# A helical minibinder against a Rhizobium sugar transferase domain

A loop phenylalanine lay at the centre of the site, with further aromatic side chains around it and charged residues at the margins. It belonged to the target, a nucleotide-diphospho-sugar transferase domain-containing protein from Rhizobium radiobacter, which a 94-residue minibinder faced with its first two helices.

Target sequence: MLWLDTDAVVHDLSVPVTRFFVGEEVFIYASDNPYWRSPFNAGVFICKGILALELMLEWAALYRPDQWEKHGEQWRCRDARWAGPAYEQGSFVINILPKYSQSVLFKQLPWQVLQSPFPLDNSFTLHFAERFKANIGVYCAAFPQTRLAREE

Starting binder sequence: SLKEAKEELADLKESLKDTYDYEKYRDRKIKELDSGKSGLSKEEVEKIKKVYNNFQKDVLKFREAIFKRQKEVLKELGVDLSLDEVKELFEKLV

A model of the two together, with the target as the first chain:
């Protein structure tokens, strides 16, 4: 399974997702780009099997509904820290990643592969997080169907 | 710790190089589009070129953020350089 946030896209359609599983890995992630400096970005990850499902359930169980308030049409976290403990990314970094980061079941890829806001030769996905979101509309309009056809 | 700072500086150096490698990537992709083998109209080619050139604006912001972080890490190690000195030091390494 490949997970993509709404501000992430597959850039290189020639790469099958299964290519990332070369050993016993069940959860494949990347560090954030150097602008954000996190060991994990929740915008893109790749996972498989029953152990990955159990991991996703453990992660979902960390959700704290009492930390979130609706303000108009938006949800706001009471803890305003960027990617803090109540956010899905912060909860993963604090509670899950330390248990498994040295495991053969987890594989950290370079940020350029999954989380880059601009394409590089090794980019599989692009992630237009936050201030880079302005590029997603222009990118998708310029590369609609031909991108899907060209990488074949 | 000293080990963590050295590891971060090594990672920042690689990321700095990536911001220059993007320019090579863009030039290669534009050359491929200009070859006429894409089957795209002239208008479609120009839209895609604009996307690649717009990325360069963000690449430059990314590079600046890397230099600022390099300055911060060096200061934590007792080396207090100006941003211009940091740029001069690390641009030679890419």
């Amino acid at each position: 399974m490949l997970w993509l946030d709404t501000d992430a896209v597959v850039h290189d359609l020639s790469v099958p997702v299964t290519r990332f599983f070369v050993g016993e890995e069940v959860f494949i992630y990347a560090s954030d780009n150097p602008y954000w400096r996190s060991p994990f970005n929740a915008g893109v990850f790749i996972c498989k099997g029953i152990l990955a499902l159990e991991l996703m359930l453990e992660w979902a169980a960390l959700y704290r509904p009492d930390q979130w308030e609706k303000h108009g049409e938006q949800w706001r976290c009471r803890d305003a820290r960027w990617a803090g403990p109540a956010y899905e990314q912060g909860s993963f970094v604090i509670n899950i990643l330390p248990k498994y980061s040295q495991s053969v079941l987890f594989k950290q890829l370079p940020w350029q592969v999954l989380q880059s806001p601009f394409p590089l030769d090794n980019s599989f996905t692009l992630h237009f997080a936050e201030r880079f979101k302005a590029n997603i509309g222009v990118y998708c309009a310029a590369f609609p169907q031909t991108r899907l056809a060209r990488e074949e | 710790s000293l080990k963590e700072a050295k590891e971060e500086l090594a990672d920042l150096k690689e990321s700095l190089k990536d911001t220059y490698d993007y320019e090579k990537y863009r030039d290669r992709k534009i050359k491929e589009l200009d070859s006429g083998k894409s089957g795209l109209s002239k208008e479609e080619v120009e839209k895609i070129k604009k996307v690649y050139n717009n990325f360069q604006k963000d690449v430059l912001k990314f590079r600046e953020a890397i230099f600022k972080r390099q300055k911060e890490v060096l200061k934590e190690l007792g080396v207090d350089l100006s941003l211009d000195e940091v740029k001069e030091l690390f641009e030679k390494l890419v």

Every structure here was predicted, and every binding outcome computed rather than measured. Each design was made from, and compared with, the best one so far, called the working design. All mutations were in the binder.

Design 1. Predicted affinity after Arg28Asp was reduced. In the first helix, Arg28 had formed a salt bridge with target Asp121. The mutant could not be placed reliably on the target, but exchanging an attractive pair for two negative charges was a likely cause.

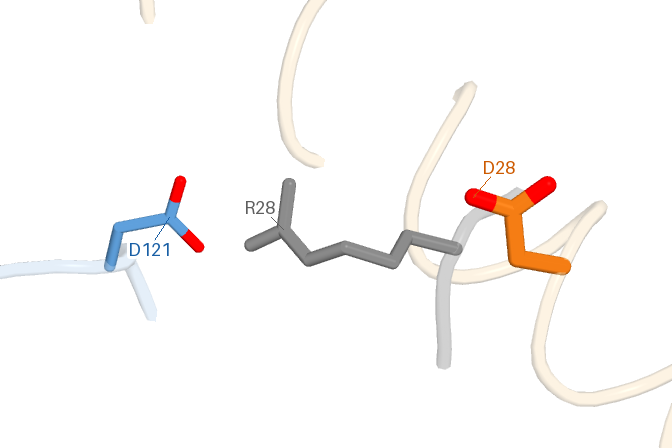
Arg28Asp beside target Asp121, with the old side chain in gray, the new one in orange and the target residue in blue. In every panel, a dashed line is a polar contact in that particular model; only those that persist from model to model count as bonds in the text.

Design 2. With Asn54Val, predicted binding improved greatly. This second-helix asparagine had only grazed target Val138, and valine grazed both Val138 and Asn135. Elsewhere, binder Glu8, Asp11 and Glu14 gained contacts with target Arg37, Pro34 and Gln112, respectively, while binder Phe62 and Arg69 lost some packing. A nonpolar group may have suited Val138, though such light contact hardly explained so large a gain. This became the working design.

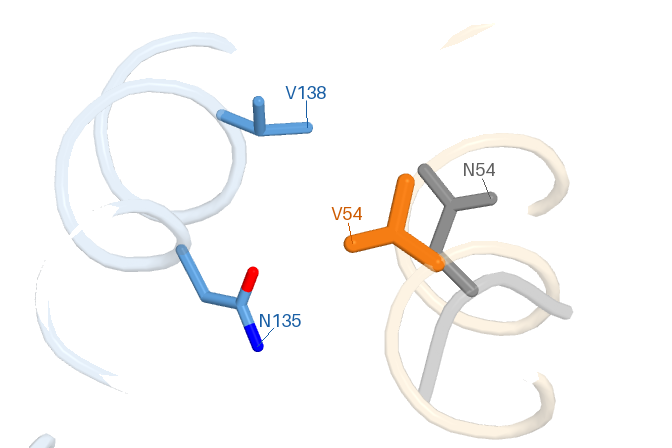
Asn54Val with target Asn135 and Val138.

Design 3. Tyr25Asn was a large loss for predicted binding. The first-helix tyrosine had hydrogen-bonded to target His11 and rested against Pro119, Leu120 and Asp121. Asparagine scarcely reached Asp121, and the binder shifted. It was probably too short to replace either the ring's surface or its hydroxyl.

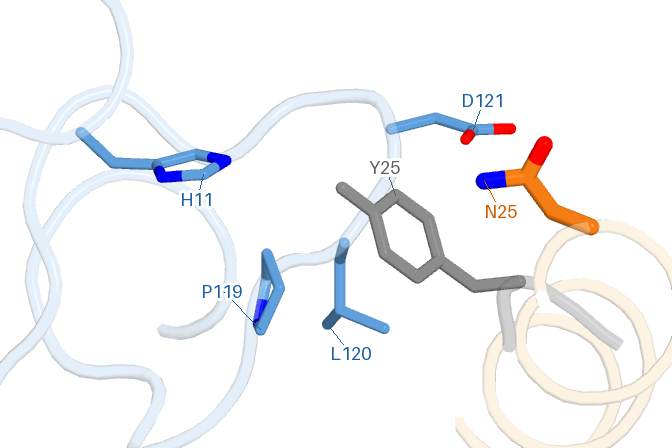
Tyr25Asn with target His11, Pro119, Leu120 and Asp121.

Design 4. Here Tyr22Phe and Val54Asp were examined together, and predicted binding was greatly diminished. Tyr22, in the first helix, had lain against target Phe118 and Pro119, and Val54 near target Asn135 and Val138. No dependable model of the new complex emerged. The missing hydroxyl, a charge beside nonpolar Val138, or both could have been responsible.

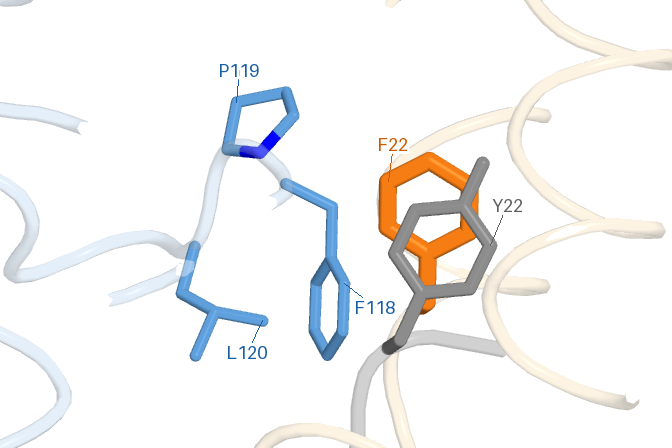
Tyr22Phe with target Phe118, Pro119 and Leu120.

Design 5. The binder carrying Leu12Tyr was predicted to bind more weakly than the working design. The first-helix leucine had packed against target Tyr35, whereas tyrosine met Pro34 and Arg37 and hydrogen-bonded to the Pro34 backbone. Binder Ser15 and Leu16 gained contacts as Glu8, Asp11 and Glu14 lost them, suggesting that accommodating the ring cost more than its new contacts repaid.

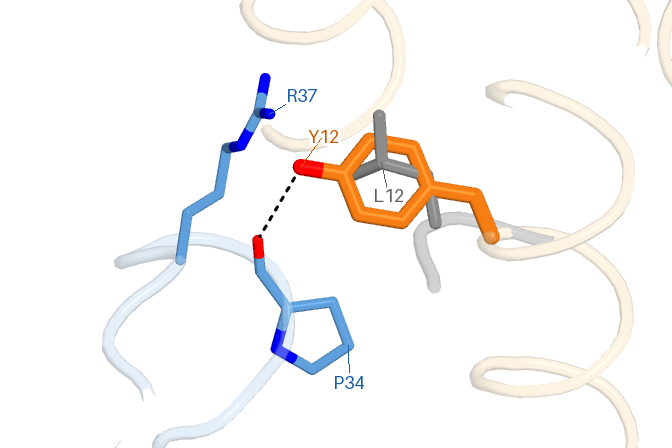
Leu12Tyr with target Pro34 and Arg37, the old binder overlaid on the new pose.

Design 6. After Asp58Pro and Arg69Tyr, the modelled interface was plausibly far less stable. In the second helix, Asp58 had touched target Phe132 and hydrogen-bonded to Asn135, while Arg69 had brushed target Tyr35. The mutant's placement was uncertain. Proline could not supply that side-chain hydrogen bond and may have distorted the helix, but neither mutation was tried alone.

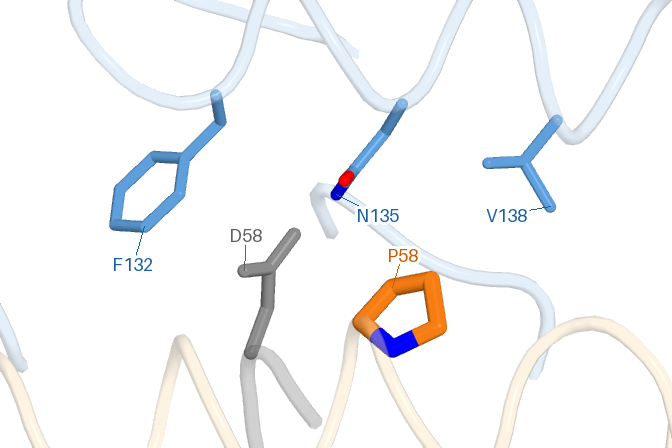
Asp58Pro with target Phe132, Asn135 and Val138.

Design 7. Computed affinity after Val51Ile was sharply reduced. The second-helix valine had sat against target Val138, Tyr139 and Phe143; isoleucine kept these neighbours and added Ala142, while some first-helix contacts disappeared. The extra carbon may have strained a close fit, although the contacts offered no clear explanation.

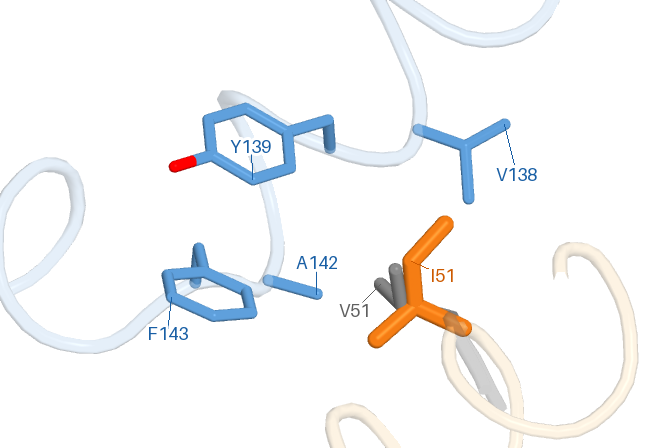
Val51Ile with target Val138, Tyr139, Ala142 and Phe143.

Design 8. With Phe62Ile, predicted binding deteriorated. From the second helix, the ring had reached target Asn33, Tyr35, Trp36 and Phe132. Isoleucine retained Phe132 but otherwise met Pro34, Pro117 and Phe118. A branched aliphatic group seemed a poorer match than a flat ring for this aromatic cluster.

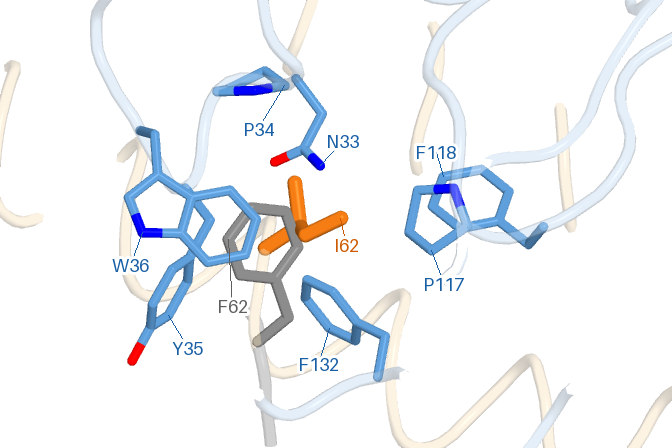
Phe62Ile with target Asn33, Pro34, Tyr35, Trp36, Pro117, Phe118 and Phe132.

Design 9. Glu7Lys with Glu8Ala was roughly neutral for predicted binding. Early in the first helix, Glu7 had skimmed target Arg37 and Glu8 had formed a salt bridge with it. Neither replacement held a lasting contact. That peripheral bridge may have been worth little, or new hydrogen bonds from binder Ser15 to target Trp111 and Gln112 may have compensated. The pair was not kept.

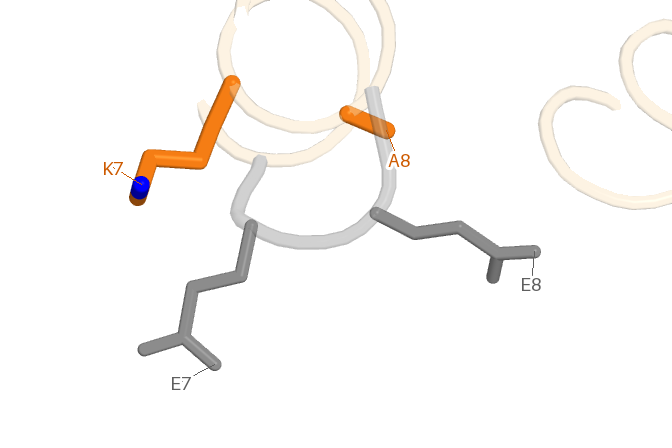
Glu7Lys and Glu8Ala, the old binder overlaid on the new pose, with no target residue near enough to draw.

Design 10. When Asp11Glu was examined, predicted binding was much diminished. The first-helix aspartate had packed against target Pro34 and formed a salt bridge with Arg37; glutamate merely grazed Arg37. Binder Glu14 and Asp18 also lost hydrogen bonds, to target Gln112 and Trp111 respectively. Since the charge was unchanged, side-chain length appeared to matter.

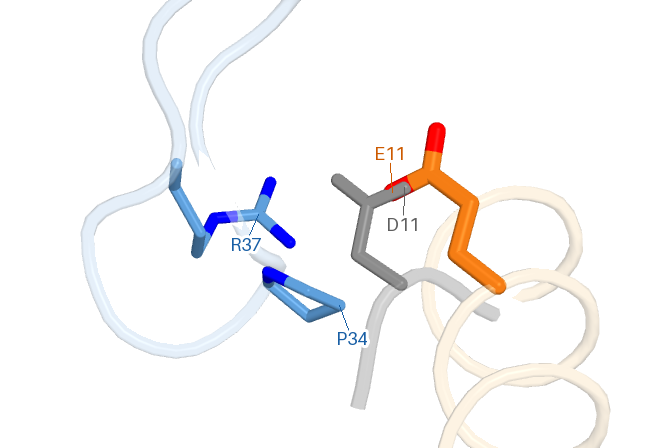
Asp11Glu with target Pro34 and Arg37.

Design 11. The binder carrying Lys47Ala and Ala65Asp, both in the second helix, was predicted to bind more strongly than the working design. Residue 47 gave up most of its contact with target Ala142. Residue 65, previously just within reach of target Tyr35 and Arg131, now packed against the former and formed a salt bridge with the latter. That bridge was a plausible contributor, but the mutations were not separated. Both were carried forward.

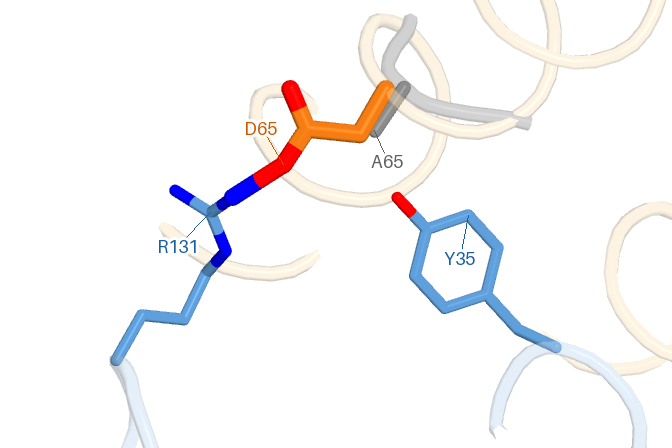
Ala65Asp with target Tyr35 and Arg131.

Design 12. After Tyr22Ile, the modelled interface was plausibly far less stable. Tyrosine had covered target Phe118 and Pro119, whereas isoleucine met Trp111 and Phe118. The binder shifted, and its Glu8, Asp11 and Leu12 lost packing contacts. The broad ring had probably helped to seat the first helix.

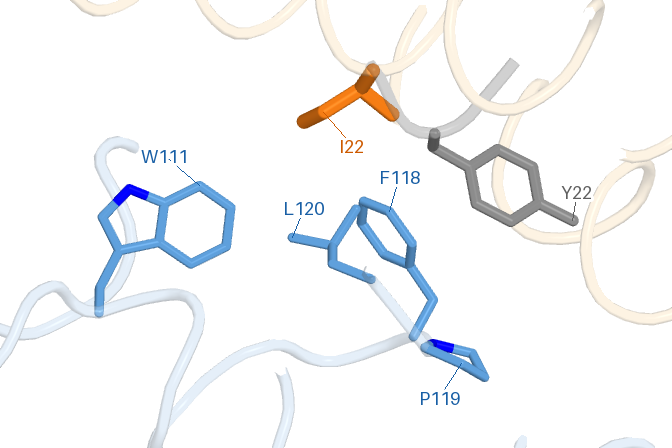
Tyr22Ile with target Trp111, Phe118, Pro119 and Leu120.

Design 13. Predicted affinity after Ser38Ile was essentially unchanged. Neither side chain at this binder loop position touched the target consistently, so the added nonpolar surface presumably found no partner. Serine was retained.

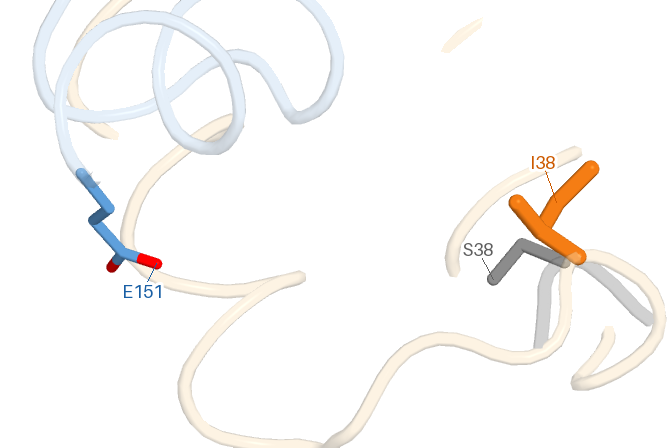
Ser38Ile with target Glu151.

Design 14. With Val45Ile, computed binding remained about the same. Neither residue at this second-helix position made sustained contact with the target, which probably explained why an exchange so costly at position 51 was tolerated here. It was not adopted.

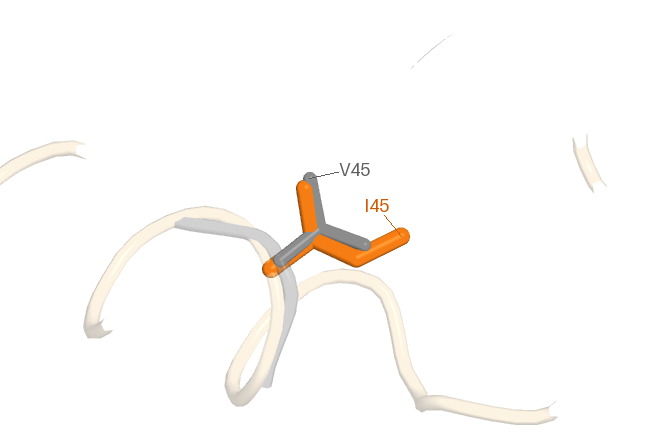
Val45Ile, with no target residue near enough to draw.

Design 15. Val59Ala was a gain for predicted binding. Both side chains met target Phe118 from the second helix. With alanine, binder Asp58 also reached Phe118, Phe62 reached target Arg131, and Glu14 hydrogen-bonded to target Trp111, although binder Asp18 and Tyr25 lost hydrogen bonds. The smaller, helix-favoring residue may have let the helix settle closer. It joined the working design.

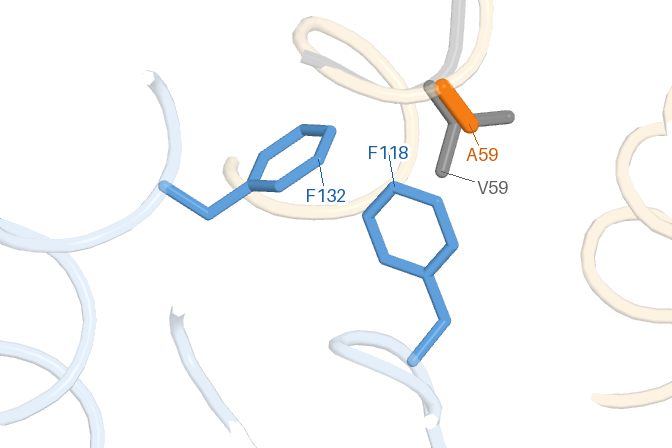
Val59Ala with target Phe118 and Phe132.

Design 16. Here Arg28Leu was examined, and predicted binding was greatly diminished. The salt bridge to target Asp121 vanished, and leucine found no stable partner. A new bridge from binder Glu44 to target Arg147 did not make up the loss. Since neutral and acidic replacements both fared worse, the pairing with Asp121 itself appeared important.

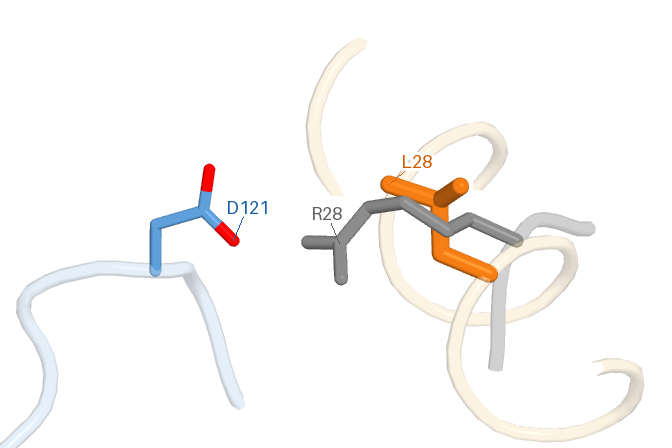
Arg28Leu with target Asp121.

The best design overall was design 15, which carried Lys47Ala, Asn54Val, Val59Ala and Ala65Asp. Its interface was modelled with confidence, and it was predicted to bind far better than the starting binder.

Final binder sequence: SLKEAKEELADLKESLKDTYDYEKYRDRKIKELDSGKSGLSKEEVEAIKKVYNVFQKDALKFREDIFKRQKEVLKELGVDLSLDEVKELFEKLV

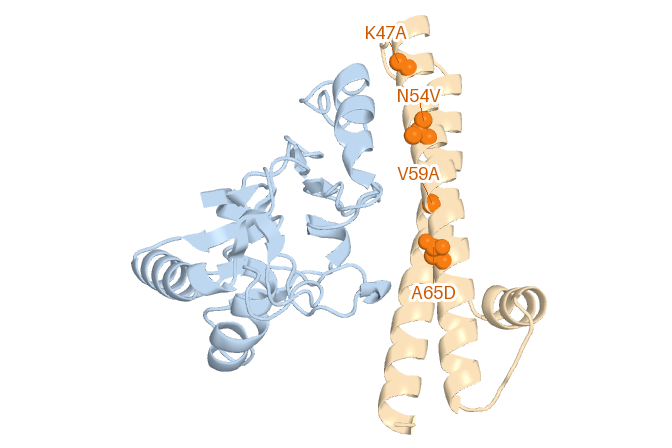
The final complex, with the target in pale blue, the binder in pale orange and side chains differing from the start as orange spheres.

The predictions favored an aromatic core on the binder: Tyr22 and Tyr25 along the target loop from Phe118 to Asp121, and Phe62 among target Tyr35, Trp36 and Phe132. Binder Phe55 also packed broadly around target Phe118, and binder Ile48 and Tyr52 against target Phe143, though these were never varied. Between the rings, compact nonpolar residues were preferred, with valine at binder positions 51 and 54 and alanine at 59.

At the margins, the predictions favored complementary charges: binder Arg28 against target Asp121, Asp11 against target Arg37 and, less certainly, Asp65 against target Arg131. They argued against removing the rings at binder positions 22, 25 and 62, replacing Arg28, or enlarging residues 11, 12 and 51. Aspartate at 54 and proline at 58 also looked best avoided, although each was seen only alongside another mutation.